# Fitting a nanobody to a strand of mixed charge

How does a loop grip a surface where acidic, basic and nonpolar side chains lie side by side? That is the problem posed by the strands and neighbouring helices of this site on nucleoid-associated protein SAMN02910456_02322, from Eubacteriales. All structures and binding changes here come from a computational model, not from measurement.

Target: MGKNFRGGYGNMGGMGNMGNLMAQAQKMQKQLEITQQEIKELRIEGTAGGGQVKIILGGDHKIYNMEIAKEVIDPEDPEMLADLITAAYNQASEALEAESTERMNKVTGGVKMPF

Starting nanobody: EVQLVESGGGLVQPGGSLRLSCAASGRNFSTLTMAWYRQAPGKGRELVAGISSGGNTKYADSVKGRFTISRDNAKNTLYLQMNSLRPEDTAVYYCAAAVIIALSDDIFRPEYFPYWGQGTLVTVSS

Structure prediction before any mutation:
């Protein structure tokens, strides 16, 4: 007679239920970490002035590129250029925030799958 | 994380052909913007060809009509078919990938790509 622990559903049921909850929590935590890293690696374009200012924002909040058309560079009106840069950055930042929220919601929605 | 591994480089005669492959591992291959870059000795890295997640392509003028970029989402693989090869095509060829959300078509600058392969050497010489 070998160890009967293999056939003991009653004993395994209690431990299996707690172990299953732990495994689900660890899976969600790992998925959150993966998703956060993927968000950092996003690249989001923001533009202003009909494309005369273009910014590439990373999900890590760094600016990876900025292009400024010569036509908007006016030494007598630096506030116009500053406003265009601000608008391009804010457009990219808002799009990044929306994409980040969507991706994070997919992770939490996966945990709510029974409902 | 996306990991990229290039293959298919080698020595070929002028006028010959090679097909480069870039095997991607990681998630969501179909959402990637991907590109081939090359770097000749002593030169900067330059775009050869790019393909968006939607399948739109861009080619450097020096390779138009000779090179074709393609992707196979079922195999998670990017390809570069190189025909009518010339000695000036000699370089290390790199695969690059990113998730890019953009309104414009000018999305193939190397600064935009967080993921790069190790490169594969192509030598065109008689």
């Amino acid at each position: 007679m070998g160890k009967n622990f293999r056939g003991g559903y009653g004993n395994m049921g209690g431990m299996g239920n707690m172990g299953n909850l732990m495994a689900q929590a660890q899976k969600m935590q790992k998925q959150l970490e993966i998703t956060q890293q993927e968000i950092k690696e996003l690249r989001i374009e923001g533009t202003a002035g009909g494309g005369q200012v273009k910014i590439i924002l990373g999900g890590d909040h760094k600016i990876y590129n900025m292009e400024i058309a010569k036509e908007v560079i006016d030494p007598e009106d630096p506030e116009m250029l500053a406003d265009l840069i601000t608008a391009a950055y804010n457009q990219a930042s808002e799009a990044l925030e929306a994409e980040s929220t969507e991706r994070m919601n997919k992770v939490t929605g996966g945990v709510k799958m029974p409902f | 994380e996306v990991q990229l591994v290039e293959s298919g480089g080698g020595l070929v005669q002028p006028g010959g052909s090679l097909r480069l492959s870039c095997a991607a591992s990681g998630r969501n291959f179909s959402t990637l913007t991907m590109a081939w870059y090359r770097q000749a000795p002593g030169k900067g890295r330059e775009l050869v060809a790019g393909i968006s997640s939607g399948g739109n392509t861009k080619y450097a003028d020096s390779v138009k009509g000779r090179f074709t970029i393609s992707r196979d989402n079922a195999k998670n693989t990017l390809y570069l078919q190189m025909n009518s090869l010339r000695p000036e095509d000699t370089a290390v060829y790199y695969c690059a990938a990113a998730v890019i959300i953009a309104l414009s078509d000018d999305i193939f600058r190397p600064e935009y790509f967080p993921y790069w392969g190790q490169g594969t050497l192509v030598t065109v010489s008689s």

Numbering is sequential along each chain rather than by an antibody scheme. Every mutation lies in the binder's CDR3, whose backbone pairs with the target strand at Arg43 and Glu45. Each mutant is made from and compared with the template, the best design so far.

## P114E and Y115F

Problem: What happens when binder Pro114 becomes glutamate and Tyr115 loses its hydroxyl?

Solution: Computed binding goes down. In the template, Pro114 rests against target Arg43, while Tyr115 touches and hydrogen-bonds to target Glu41. The mutant cannot be placed reliably, and this pair alone does not reveal which mutation is responsible.

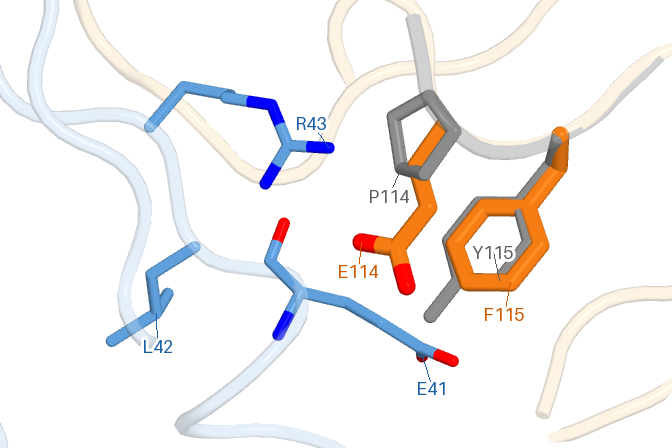
P114E and Y115F overlaid on the template's pose, with old side chains gray, new ones orange, and target Glu41, Leu42 and Arg43 blue. Dashes in these pictures mark polar contacts in a single prediction; only those that persist from model to model count as bonds in the text.

## V99T and I101L

Problem: How does the binder fare with polar threonine at 99 and a differently branched side chain at 101?

Solution: It is a poorer predicted binder. Val99 and Ile101 supply the backbone pairing, with Val99 against target Leu42 and Ile101 against target Ile44 and Glu99. No dependable pose emerges, and the two effects cannot be separated.

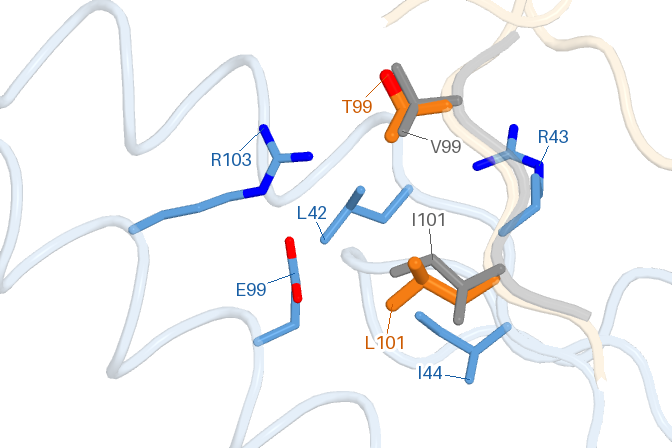
V99T and I101L with target Leu42, Arg43, Ile44, Glu99 and Arg103.

## V99E

Problem: What does a negative charge do in place of binder Val99?

Solution: The modelled interface improves, and V99E enters the template. Glutamate keeps the contact with target Leu42 and the backbone bond to Arg43, and adds a salt bridge to target Arg103. That bridge plausibly outweighs a new like-charge approach between binder Arg27 and the same arginine.

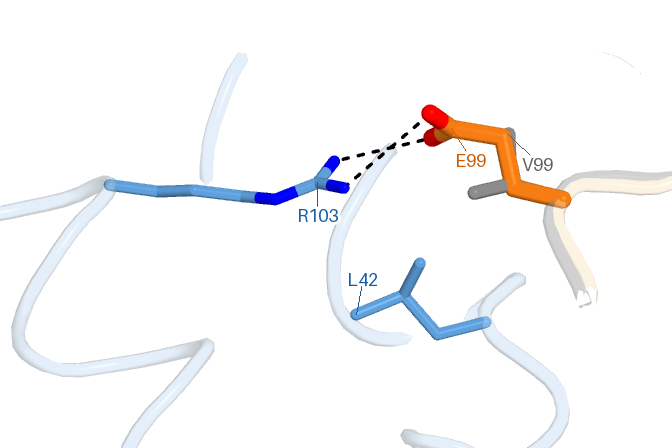
V99E with target Leu42 and Arg103.

## E99L

Problem: How does leucine compare with the new glutamate at binder position 99?

Solution: It is far inferior by the score. There is no trustworthy pose to inspect, but leucine cannot form the salt bridge to target Arg103, a likely part of the cost.

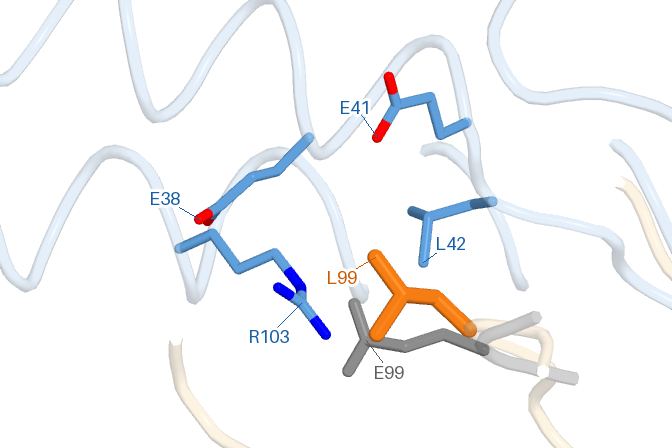
E99L with target Glu38, Glu41, Leu42 and Arg103.

## I100Q

Problem: What follows when binder Ile100 becomes polar glutamine?

Solution: Computed binding goes down sharply. Ile100 only grazes target Arg43, and the mutant has no reliable placement, so the contacts do not explain such a large loss.

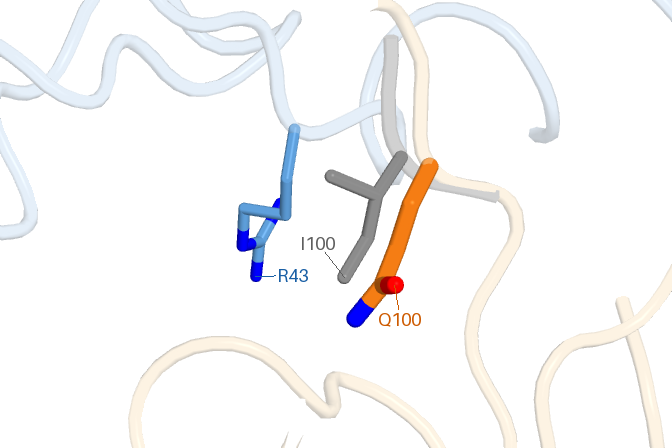
I100Q with target Arg43.

## I101V and L103R

Problem: Binder Ile101 shrinks to valine while Leu103 becomes arginine. What is the net effect?

Solution: The pair is predicted to be harmless but offers no gain, so the template stays. Val101 retains the backbone bonds and the contact with target Ile44, but loses target Glu99. Where leucine brushed target Glu45, the new arginine bonds to it through the backbone. Binder Arg27 also no longer sits close to target Arg103. These small changes may cancel.

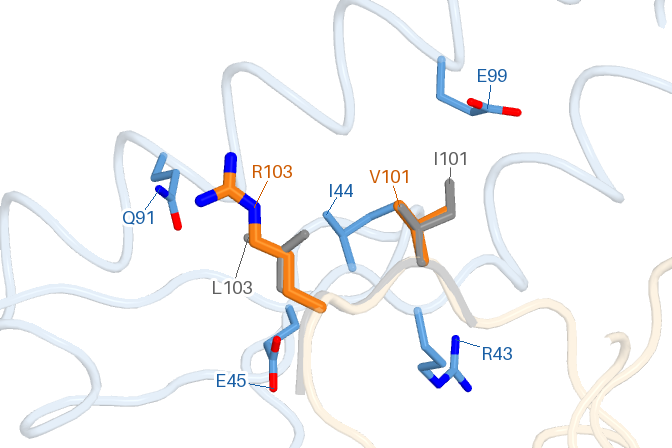
I101V and L103R with target Arg43, Ile44, Glu45, Gln91 and Glu99.

## S104D

Problem: Does a carboxylate suit binder position 104 better than a hydroxyl?

Solution: The mutation is predicted to be harmful. Ser104 hydrogen-bonds to target Glu45 through both backbone and side chain. Aspartate gives up those bonds and sets one negative charge beside another, which apparently costs more than its new salt bridge to target Lys54 repays.

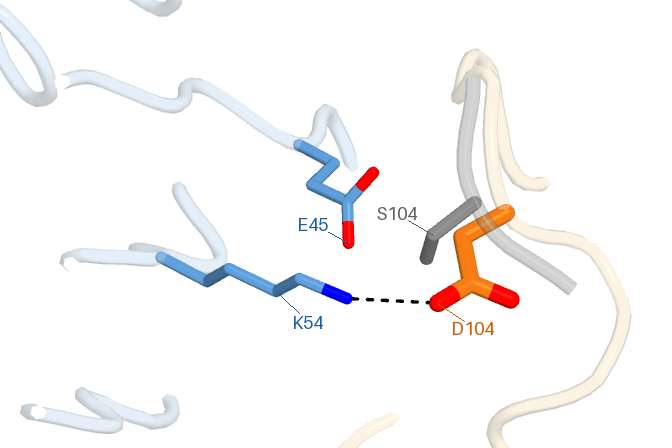
S104D with target Glu45 and Lys54.

## Y112M

Problem: What comes of replacing binder Tyr112 with flexible methionine?

Solution: Computed binding is about unchanged, and the template keeps tyrosine. Methionine still lies against target Ile56 but loses Asn65. Elsewhere, binder Leu103 meets target Gln91, binder Ala102 leaves target Glu45, and binder Glu1 is no longer near target Glu41. The aromatic ring seems dispensable.

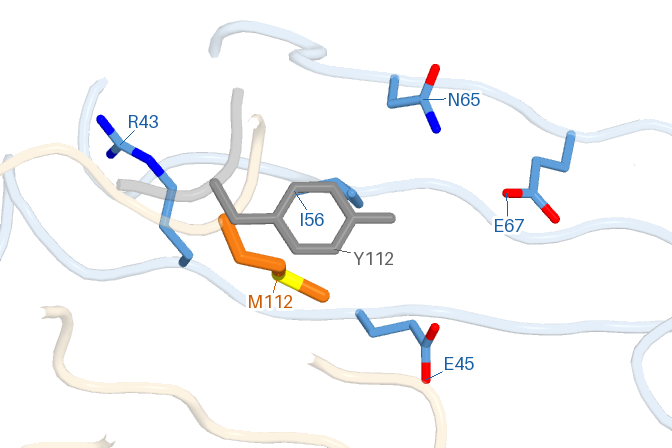
Y112M with target Arg43, Glu45, Ile56, Asn65 and Glu67.

## I100Y

Problem: How does an aromatic ring fare at binder position 100?

Solution: The mutant is a much poorer predicted binder, with no convincing pose. Isoleucine's light touch on target Arg43 again explains little. Since glutamine also fares badly, a nonpolar, beta-branched residue may help keep this segment extended for strand pairing.

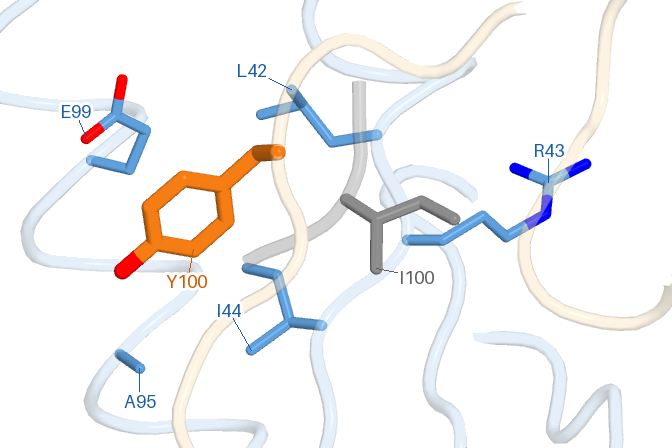
I100Y with target Leu42, Arg43, Ile44, Ala95 and Glu99.

## P114E

Problem: What does glutamate do at binder position 114 when Tyr115 is left alone?

Solution: The modelled interface deteriorates severely. Proline lies against target Arg43, whereas the mutant's placement is uncertain. Repulsion from nearby target Glu41 is one possible cause.

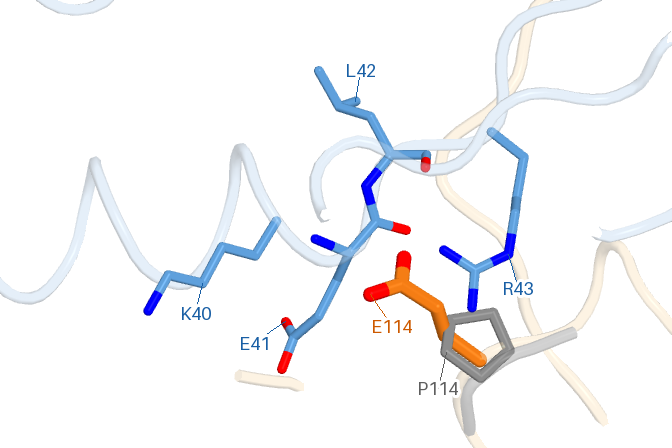
P114E overlaid on the template's pose, with target Lys40, Glu41, Leu42 and Arg43.

## Y115K

Problem: What happens when binder Tyr115 gives way to lysine?

Solution: Computed binding goes up, and Y115K joins V99E in the template. Lysine stays against target Glu41 and replaces tyrosine's hydrogen bond with a salt bridge, probably a better match for this acidic helix. Two like-charge approaches also disappear: binder Glu1 with target Glu41, and binder Arg27 with target Arg103.

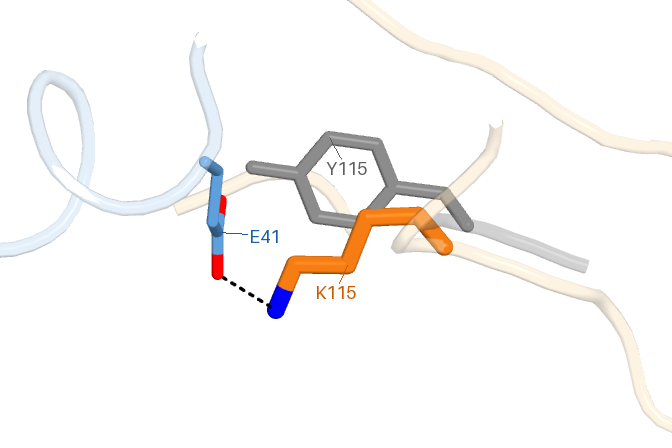
Y115K with target Glu41.

## E99L alongside Lys115

Problem: Does leucine at binder position 99 behave differently in this template?

Solution: It is again predicted to be very harmful. This time a pose is available, in which leucine preserves the contact with target Leu42 and the backbone bond to Arg43. The missing salt bridge to target Arg103 is therefore the likeliest cause.

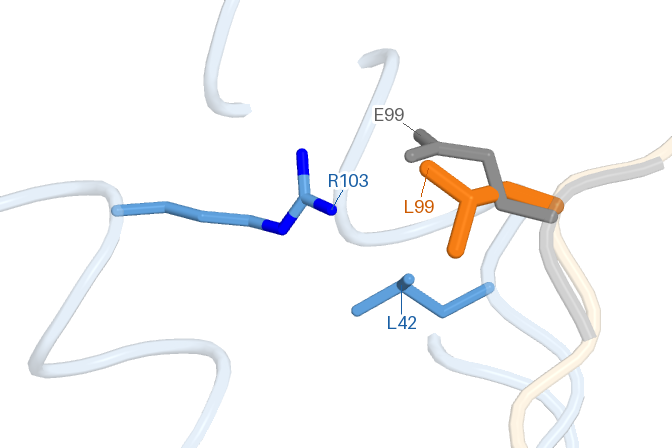
E99L with target Leu42 and Arg103.

## E99W

Problem: How does tryptophan's broad surface compare with the charge of binder Glu99?

Solution: The mutant is inferior by the score, though less so than with leucine. Tryptophan keeps the backbone bond and spreads over target Glu38, Glu41 and Leu42. The salt bridge is lost, however, and binder Glu1 again approaches target Glu41. Extra packing seems to compensate only partly.

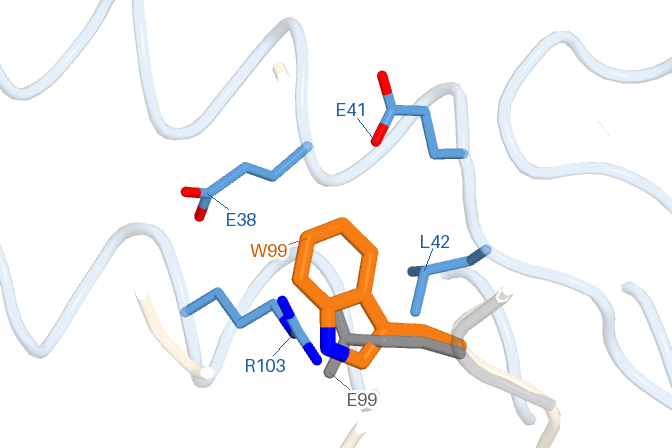
E99W with target Glu38, Glu41, Leu42 and Arg103.

## P114V

Problem: What results from exchanging binder Pro114 for valine?

Solution: This is a better predicted binder and becomes the template. Proline touches target Glu41 and Arg43, while valine touches only Glu41. Binder Ile100 now settles against Arg43, and binder Lys115 loses its packing on Glu41 but keeps the salt bridge. Removing proline's backbone constraint without adding a charge may let the loop seat better.

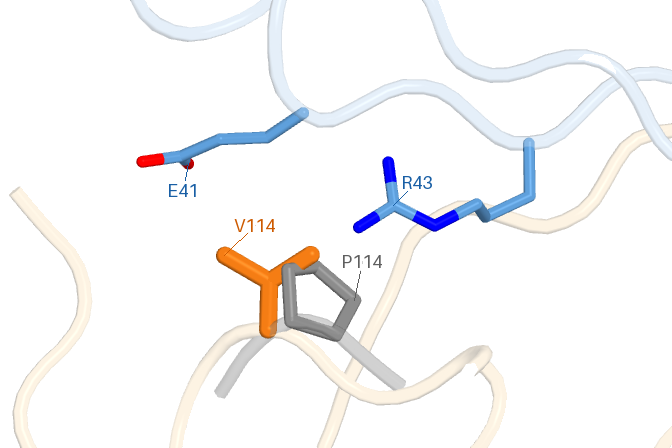
P114V with target Glu41 and Arg43.

## L103T and E111D

Problem: Binder Leu103 becomes threonine and Glu111 shortens to aspartate. How does the pair fare?

Solution: Together they are predicted to be helpful, and both are kept. Thr103 retains the backbone bond to target Glu45 and adds a side-chain hydrogen bond to it. Residue 111 only skims target Arg43 and Tyr64, before and after. The new bond is a plausible contributor, but neither mutation is tested alone.

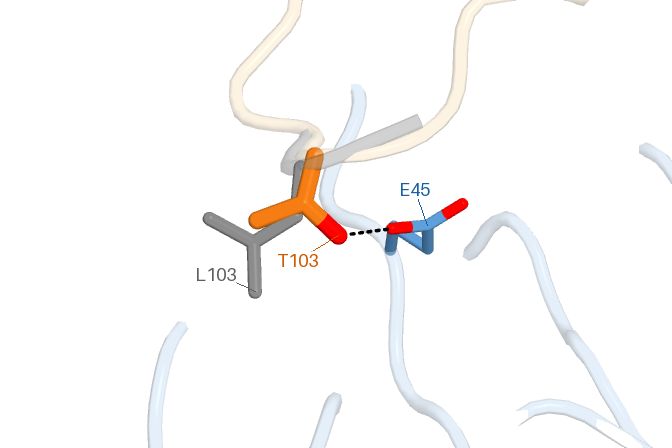
L103T with target Glu45.

## The resulting design

The best design carries V99E, L103T, E111D, P114V and Y115K. It is a far better predicted binder than the starting nanobody, and its interface is modelled with confidence.

Final nanobody: EVQLVESGGGLVQPGGSLRLSCAASGRNFSTLTMAWYRQAPGKGRELVAGISSGGNTKYADSVKGRFTISRDNAKNTLYLQMNSLRPEDTAVYYCAAAEIIATSDDIFRPDYFVKWGQGTLVTVSS

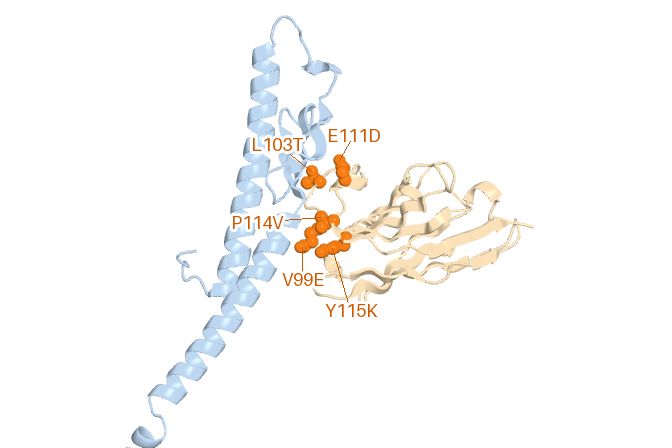
The final complex, with the target pale blue, the binder pale orange and side chains that differ from the start as orange spheres.

## What this target wants

The predictions favor a CDR3 that pairs with the target strand at Arg43 and Glu45 through the backbone of binder positions 99 and 101. Nonpolar side chains support this pairing: Ile100 lies on target Arg43, isoleucine or perhaps valine at 101 covers target Ile44, and tyrosine or methionine at 112 covers target Ile56.

Around that core, they favor glutamate at binder 99 facing target Arg103, and valine at 114 and lysine at 115 facing target Glu41. Target Glu45 appears to suit small hydroxyl donors, namely Ser104 and possibly Thr103. They disfavor trading the charge at binder 99 for hydrophobic bulk, putting glutamine or tyrosine at 100, and placing an acid at 104 or 114, near the target's own glutamates.